# Fitting an antibody to ribonuclease P protein

How does a binder grip a surface where charged and greasy side chains lie side by side? Charges are costly to pull out of water without a partner, while nonpolar patches need a matching shape. The ribonuclease P protein component from Taylorella, rich in arginine and lysine, poses this problem to an antibody Fv. Structures and binding changes alike are computed here, not measured in the lab.

Target sequence: MLSNEESSFSKRVRLLNPSEFDQVFKKRMIKRGVFLTLHYSKNDFDYPRLGLVIAKKFFKKAVQRNAIKRILREEFRVRKLQLSSNDYVFRAHKALPPMTLTELKRITKTDVLDLFNRIERNDK

Starting design: VH: QVQLQESGAELMKPGASVKLSCKTSGYTSKLPVIEWLKQRPGHGLEWVGEITIAFSLAKYNEKFKGRATFTADTSSNMAYMQLSSLTTEDSAIYYCAREPEDYPGVFAYWGQGTSVTVSS VL: DIVMTQSPSSLSVSAGEKVTLSCKSSQSLLDEELGINFLAWYQQKPGQAPKLLIYGASDRYSGVPDRFTGSGSGTDFTLTISSVQAEDLAVYYCQNYGSEVFTFGAGTKLELK

A model of the two together, with the target as the first chain:
Amino acid sequence: MLSNEESSFSKRVRLLNPSEFDQVFKKRMIKRGVFLTLHYSKNDFDYPRLGLVIAKKFFKKAVQRNAIKRILREEFRVRKLQLSSNDYVFRAHKALPPMTLTELKRITKTDVLDLFNRIERNDK
Amino acid sequence: QVQLQESGAELMKPGASVKLSCKTSGYTSKLPVIEWLKQRPGHGLEWVGEITIAFSLAKYNEKFKGRATFTADTSSNMAYMQLSSLTTEDSAIYYCAREPEDYPGVFAYWGQGTSVTVSS
Amino acid sequence: DIVMTQSPSSLSVSAGEKVTLSCKSSQSLLDEELGINFLAWYQQKPGQAPKLLIYGASDRYSGVPDRFTGSGSGTDFTLTISSVQAEDLAVYYCQNYGSEVFTFGAGTKLELK
């Protein structure tokens, strides 16, 4: 069980098409963080899924967007056995002031950890 | 319960600087963002900007950039707004506010407001 | 910046009457991706801070009475008070929160006759 789920952050646990994203957004279940919003909706699976929307209008450089996405996927991966069977979408809602990539990664990780912690409290 | 306590009224002369404070408590997020707003009689509300206390990460409305400066003290959960080069147009009530946990972009929790009066 | 225009600037009504307040934005507040209108309404009584009434154009904030109804989409929005009560005497503000800079209307003052 752990080895199968652990070895694959595959298409199975990712939201891929616009209609999947729309289904999450229309439920309007949202937690707002510093620069991320976490949208969520109960799904019909026995496992959580992840979608990411890190728009170029907020983060112009691909290295920034990719760093944010990598952190979000990793924090989801380490938590997926504890997460409820929801579809989770992280969306950037504002730009940040200029900073180093190291600082961006730190803020991103802190923001996503706070968002997941608030979701876990609400599920209980 | 989220609470915001602001500093007391200020009487100022043109050209001076003033520093207003806002203490926040009673929240579930470890990353409070403090919003600052200005309300002049007859002019409604203006958003001055915001600060994320834990990171001292400030964002300003361009109208106030260079005149408003946000700082924070994470250990005391304090946010500060300094206004410099005051004019009579800065006479207003200044609020600090916070968003609700579940309704982003709106202001559910407000301080009591700080009156700043600038007169010659 | 998105300009928010409220009308009328003031309104006198009798208790129990239905009141309709208008708010117009210079640009659409509809987020097409989310299907949400980023428009809020606030009530402010003399000597008090504003209180959040409506978010998302039509969603009542916790504890807000049913007589307050928000409606509209895009650039045209309405706050309706179905039966005005004495405690509803206040200034009402609309807010854009769909852009990087939050902007407010100039307010509508509601008074009883």

Numbering is sequential along each chain. Binder residues are marked VH or VL, and unmarked residues belong to the target. Each variant is compared with the parent, the best design so far, and its swaps are kept only if predicted binding improves.

## The VH loops

Q: What do K to N at position 30 and L to H at position 31 of VH do to the interaction?

A: They greatly loosen the predicted interaction. In CDR-H1, VH N30 keeps the backbone hydrogen bond to D114, and VH H31 lies against V34, T110 and D114, as the leucine does. These unchanged contacts leave the loss unexplained. Polar histidine may suit the patch less well, but neither swap is tested alone.

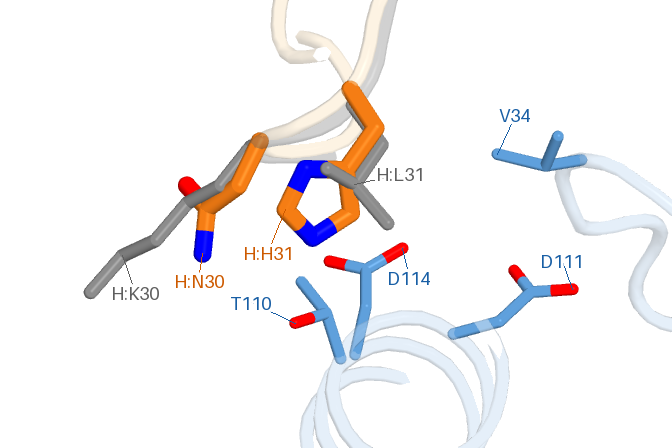
VH K to N at position 30 and L to H at position 31 beside V34, T110 and D114, with old side chains gray, new ones orange and target residues blue. These views use one predicted model apiece and draw its polar contacts as dashes; a bond that most other predictions lack is treated as absent in the text.

Q: Is P to S at position 104 of VH predicted to raise affinity?

A: No, predicted affinity falls sharply. This CDR-H3 proline rests against I30 and R32, whereas the serine variant cannot be placed reliably on the target. The ring probably supplies both nonpolar surface and loop stiffness.

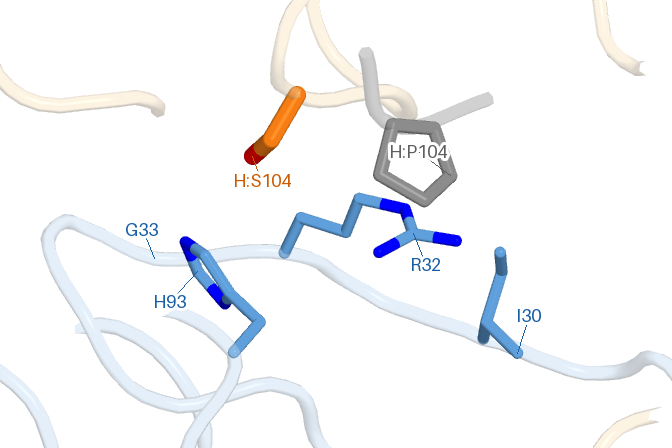
VH P to S at position 104, with I30, R32, G33 and H93.

Q: If E to Y at position 101 goes into VH, is the modelled complex more or less stable?

A: It is predicted to be much less stable. The CDR-H3 glutamate forms a salt bridge with R118. Tyrosine touches and hydrogen-bonds to that arginine but cannot balance its charge, a likely cost. VH S29 also loses its packing against R118, and VH K30 its backbone bond to D114.

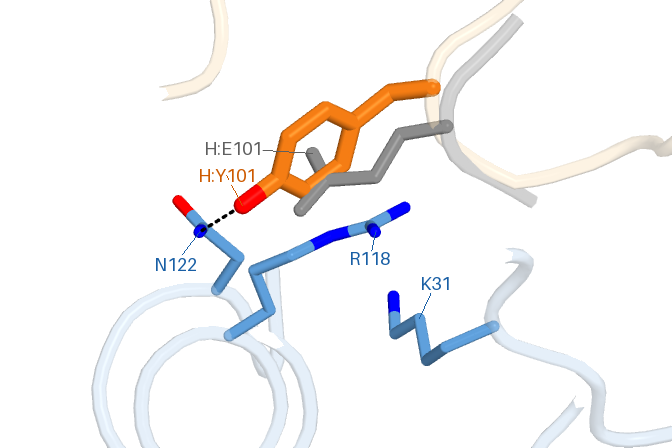
VH E to Y at position 101, with K31, R118 and N122.

Q: Suppose VH takes L to T at position 57. Is that an upgrade for binding?

A: No, it is a large predicted downgrade. Leucine in CDR-H2 sits against P97, while threonine only grazes P97 and I107. The shorter, more polar side chain seems unable to cover this nonpolar patch.

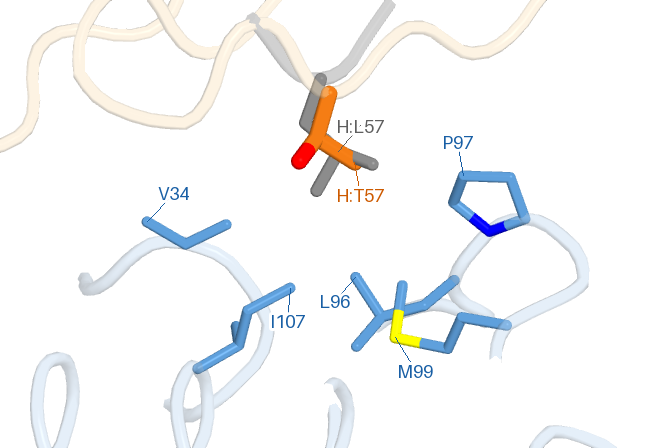
VH L to T at position 57, with V34, P97, M99 and I107.

## CDR-L1 alongside the VH loops

Q: What happens to the interaction with S to N at position 29 and F to Q at position 55 of VH, plus E to Q at position 33 of VL?

A: It is predicted to loosen severely. In the parent, VH S29 hydrogen-bonds to D114 and touches R118, VH F55 covers R106, I107 and T110 on a target helix, and VL E33 skims the surface around F25 and R91. The variant has no dependable binding position. Losing the aromatic ring may matter, though the swaps cannot be separated.

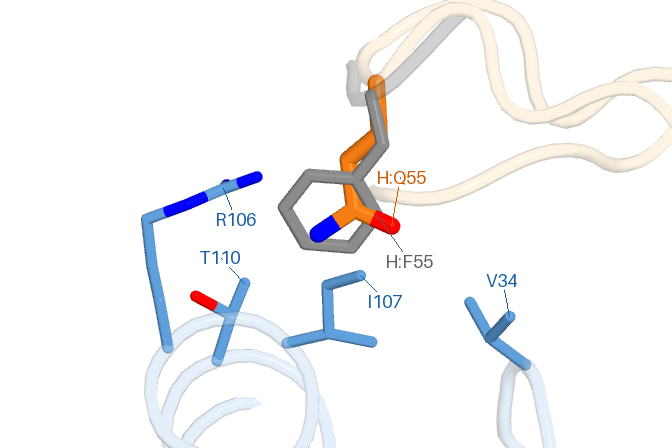
VH F to Q at position 55, with V34, R106, I107 and T110.

Q: Do V to I at position 33 and D to N at position 102 of VH bring a predicted gain in affinity?

A: Yes, computed affinity improves, and this variant replaces the starting design as the parent. VH V33 makes no lasting contact, whereas the larger isoleucine brushes R32, G33, V34 and K94. VH N102 trades a salt bridge with K31 for a hydrogen bond. Better filling of space may help, but either swap could be responsible.

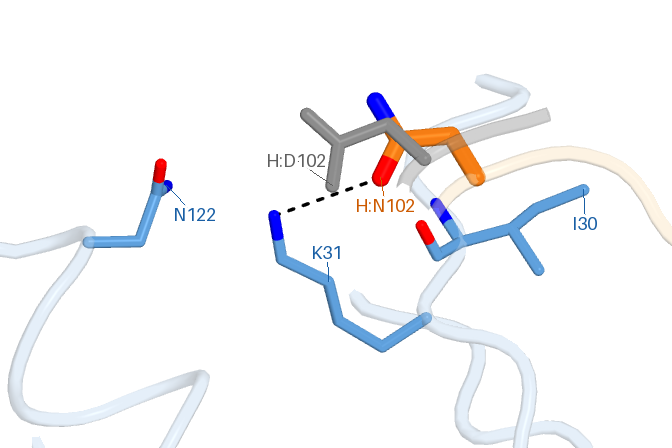
VH D to N at position 102, with I30, K31 and N122.

Q: With S to R at position 29 and E to V at position 99 of VH, plus D to F at position 31 of VL, is the modelled complex more or less stable?

A: It is predicted to be far less stable. The swaps remove the side chain that hydrogen-bonds to D114 and two salt-bridging acids, VH E99 at R32 and VL D31 at R91. The variant's placement is uncertain, but shedding acids while adding arginine plausibly sits badly with so basic a target.

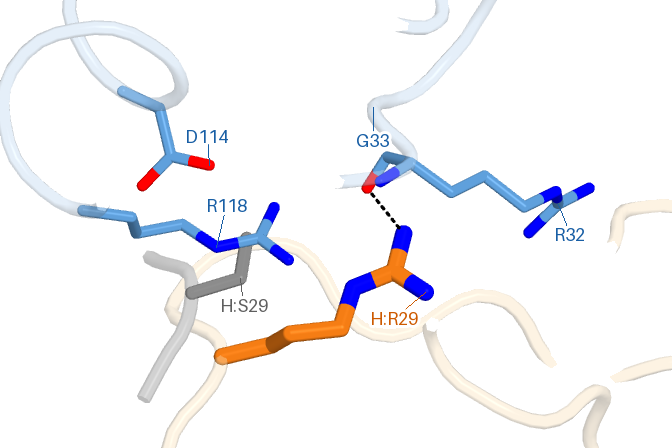
VH S to R at position 29, with R32, G33, D114 and R118.

Q: Suppose E to L at position 33 is swapped into VL. Would that upgrade binding?

A: Yes, it is a predicted upgrade and joins the parent. Glutamate touches F25 and pairs with R91, while leucine keeps only the F25 contact, suggesting that this aromatic ring prefers a nonpolar neighbour.

Shifts elsewhere may contribute. VH L57 reaches M99, VH K59 bonds to the A95 backbone, and the VH E99 backbone bonds to R32. Contacts lapse between VH F55 and R106, VL D31 and R91, and VL G35 and R28.

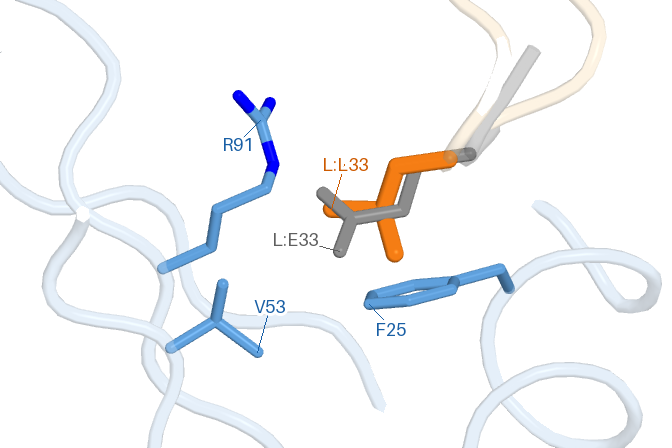
VL E to L at position 33, with F25, V53 and R91.

## CDR-H2 and its partner loops

Q: What does T to V at position 52 of VH do to the interaction?

A: Nothing notable; the predicted interaction holds, and the parent stays. These similarly shaped side chains both rest on V34, so the hydroxyl appears dispensable. VH K59 loses its bond to A95 without evident cost.

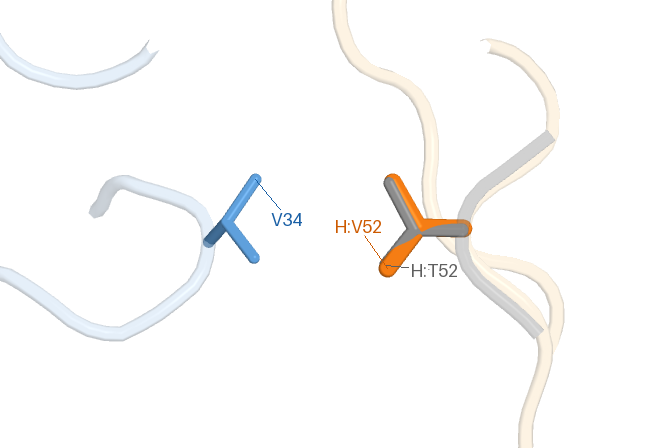
VH T to V at position 52, with V34.

Q: Is D to S at position 31 of VL expected to increase affinity?

A: No, predicted affinity is about the same, so aspartate stays. In this parent it only grazes K57, and serine finds no steady partner, so there seems little to lose. VH F55 gains contact with R106 and VL L33 with R91, while VH E101 loses a salt bridge to K31.

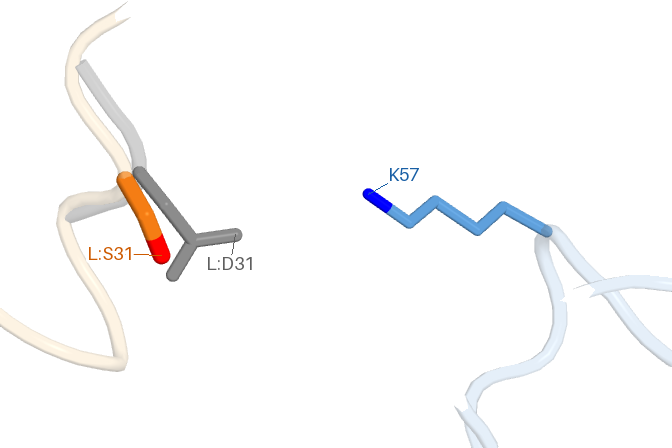
VL D to S at position 31, with K57.

Q: If F to Y at position 55 and Y to F at position 103 go into VH, is the modelled complex more or less stable?

A: Its computed stability drops steeply. VH Y55 keeps the packing against I107 and T110, adds R106 and hydrogen-bonds to T110. In CDR-H3, VH F103 exchanges a light touch on R32 for packing against I30. However, the bonds from VH K59 to A95 and from the VH E99 backbone to R32 disappear. Burying the new hydroxyl may be costly, but the contacts offer no clear explanation.

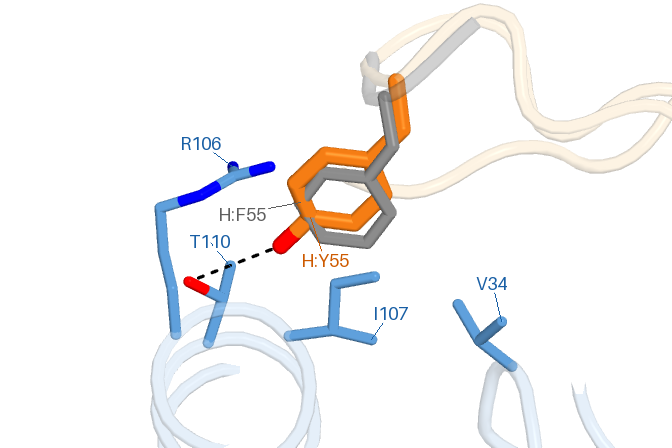
VH F to Y at position 55, with V34, R106, I107 and T110.

Q: Suppose VH receives L to A at position 31, F to H at position 55 and Y to K at position 103. Is that an upgrade?

A: No, it is a major downgrade in predicted binding. In the parent, VH L31 and VH F55 together cover V34, I107, T110 and D114, while VH Y103 just reaches R32. No trustworthy arrangement emerges for the variant. Reduced nonpolar surface and a positive charge near R32 are both possible causes.

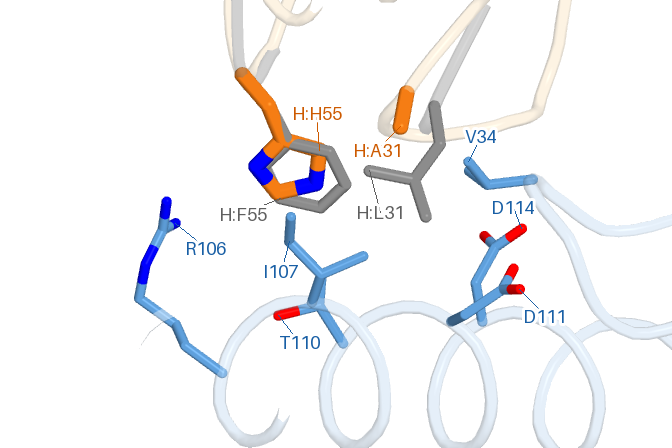
VH F to H at position 55 and L to A at position 31, laid onto the parent's pose beside V34, I107, T110 and D114.

Q: How does the interaction respond to T to V at position 52 of VH, with I to E at position 36 and V to P at position 101 of VL?

A: It is predicted to tighten, and all three swaps enter the parent. In CDR-L1, VL E36 forms a salt bridge with R28, where isoleucine has no steady contact. VH V52 still meets V34, and VL position 101 in CDR-L3 has no steady partner either way. Elsewhere, VH F55 regains R106, VH K59 meets P97 and VL D31 pairs with K57, while VH E101 leaves K31.

Since the VH swap is neutral alone, the new R28 bridge is a plausible cause, though proline could also help by shaping its loop.

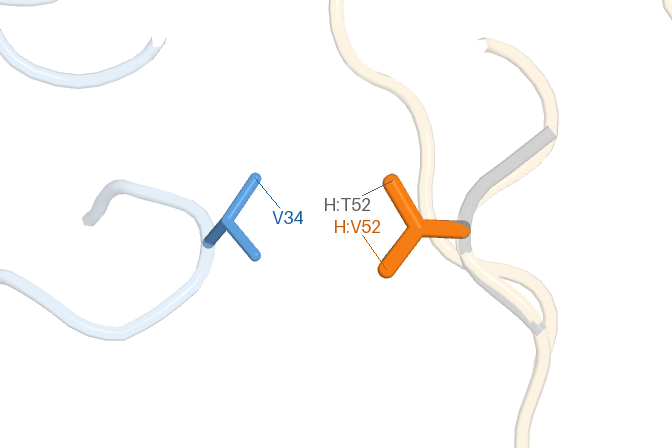
VH T to V at position 52, beside V34.

## CDR-H3, CDR-L2 and CDR-H2

Q: Does Y to L at position 103 of VH improve predicted affinity?

A: No, computed affinity is essentially unchanged, and tyrosine stays. Both side chains merely brush R32, which suggests a minor role. VH E101 recovers its salt bridge with K31 as VL D31 loses its own with K57.

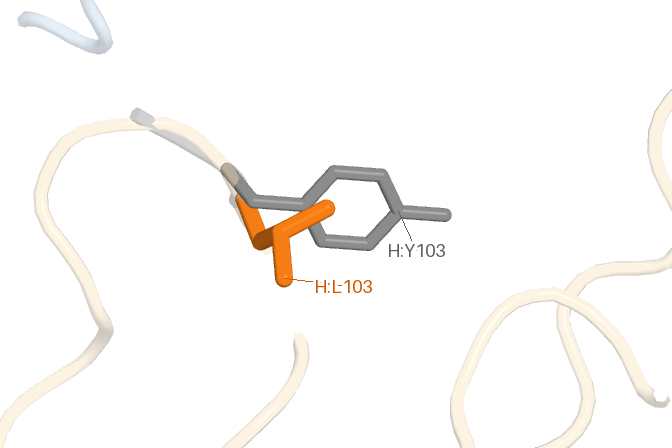
VH Y to L at position 103, with no target residue near enough to draw.

Q: If D to Q at position 59 goes into VL, is the modelled complex more or less stable?

A: It is predicted to be about equally stable, so the parent stands. The CDR-L2 aspartate forms a salt bridge with R28, whereas glutamine hydrogen-bonds to it and lies against it. Those contacts may offset the lost charge, especially with VL E36 also at R28.

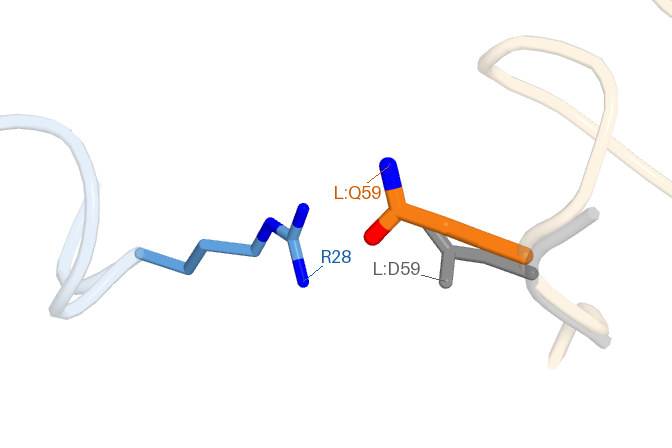
VL D to Q at position 59, with R28.

Q: Suppose VH takes K to Y at position 30, K to R at position 59 and Y to E at position 103. Would binding be upgraded?

A: No, the prediction is a steep downgrade. VH Y30 loses the backbone bond to D114. VH R59 keeps P97 but gives up the A95 bond and presses against K94, where like charges may repel. VH E103 grazes I30 instead of R32. Hydrogen bonds also vanish from VH S29 to D114 and from the backbones of VH E99 and VH P100 to R32. No single swap can be blamed.

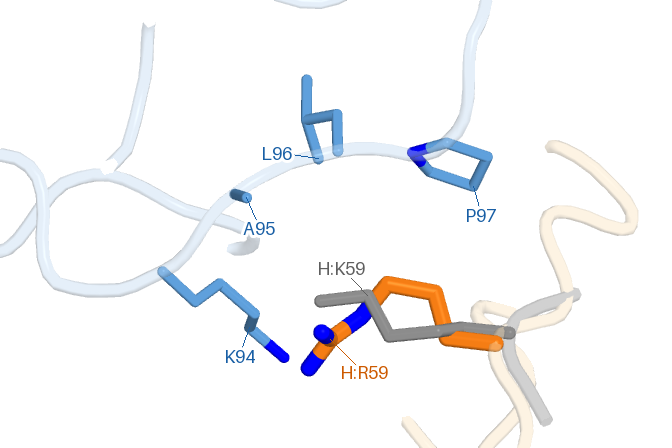
VH K to R at position 59, with K94, A95, L96 and P97.

## The whole interface

The best design carries VH I33, V52 and N102 with VL L33, E36 and P101. It is predicted to bind far better than the starting design, with a confidently modelled interface.

Final design: VH: QVQLQESGAELMKPGASVKLSCKTSGYTSKLPIIEWLKQRPGHGLEWVGEIVIAFSLAKYNEKFKGRATFTADTSSNMAYMQLSSLTTEDSAIYYCAREPENYPGVFAYWGQGTSVTVSS VL: DIVMTQSPSSLSVSAGEKVTLSCKSSQSLLDELLGENFLAWYQQKPGQAPKLLIYGASDRYSGVPDRFTGSGSGTDFTLTISSVQAEDLAVYYCQNYGSEPFTFGAGTKLELK

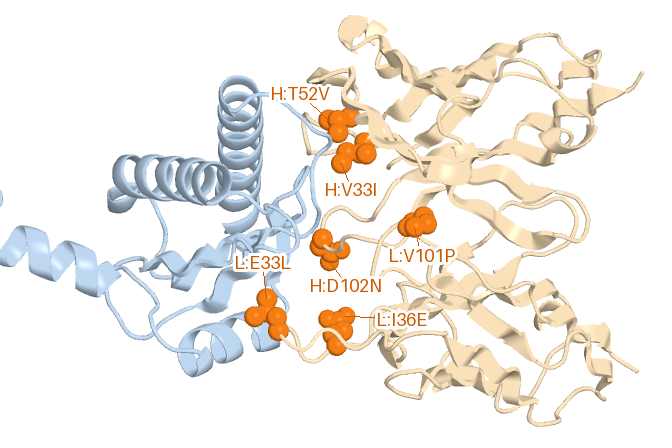
The final complex, with the target pale blue, the binder pale orange and side chains that differ from the start as orange spheres.

The predictions favor nonpolar side chains on the target's greasy patches: VH L31 and VH F55 around V34, I107 and T110, VH L57 at P97 and M99, and VL L33 beside VL L34 at F25. They also favor keeping VH P104 against R32. Acids meet the basic residues, with VH E101 at R118, VH E99 at R32, VL E36 at R28 and the untested VH E50 at K94. Among these acids, only VH E101 is tested alone, and the evidence for VH L31 and VH F55 also comes from combined swaps.

There is room for leucine at VH position 103, serine at VL position 31 and glutamine at VL position 59. The predictions argue against making the main nonpolar contacts smaller or more polar, removing the acid at R118 and, more tentatively, crowding positive side chains against this basic surface.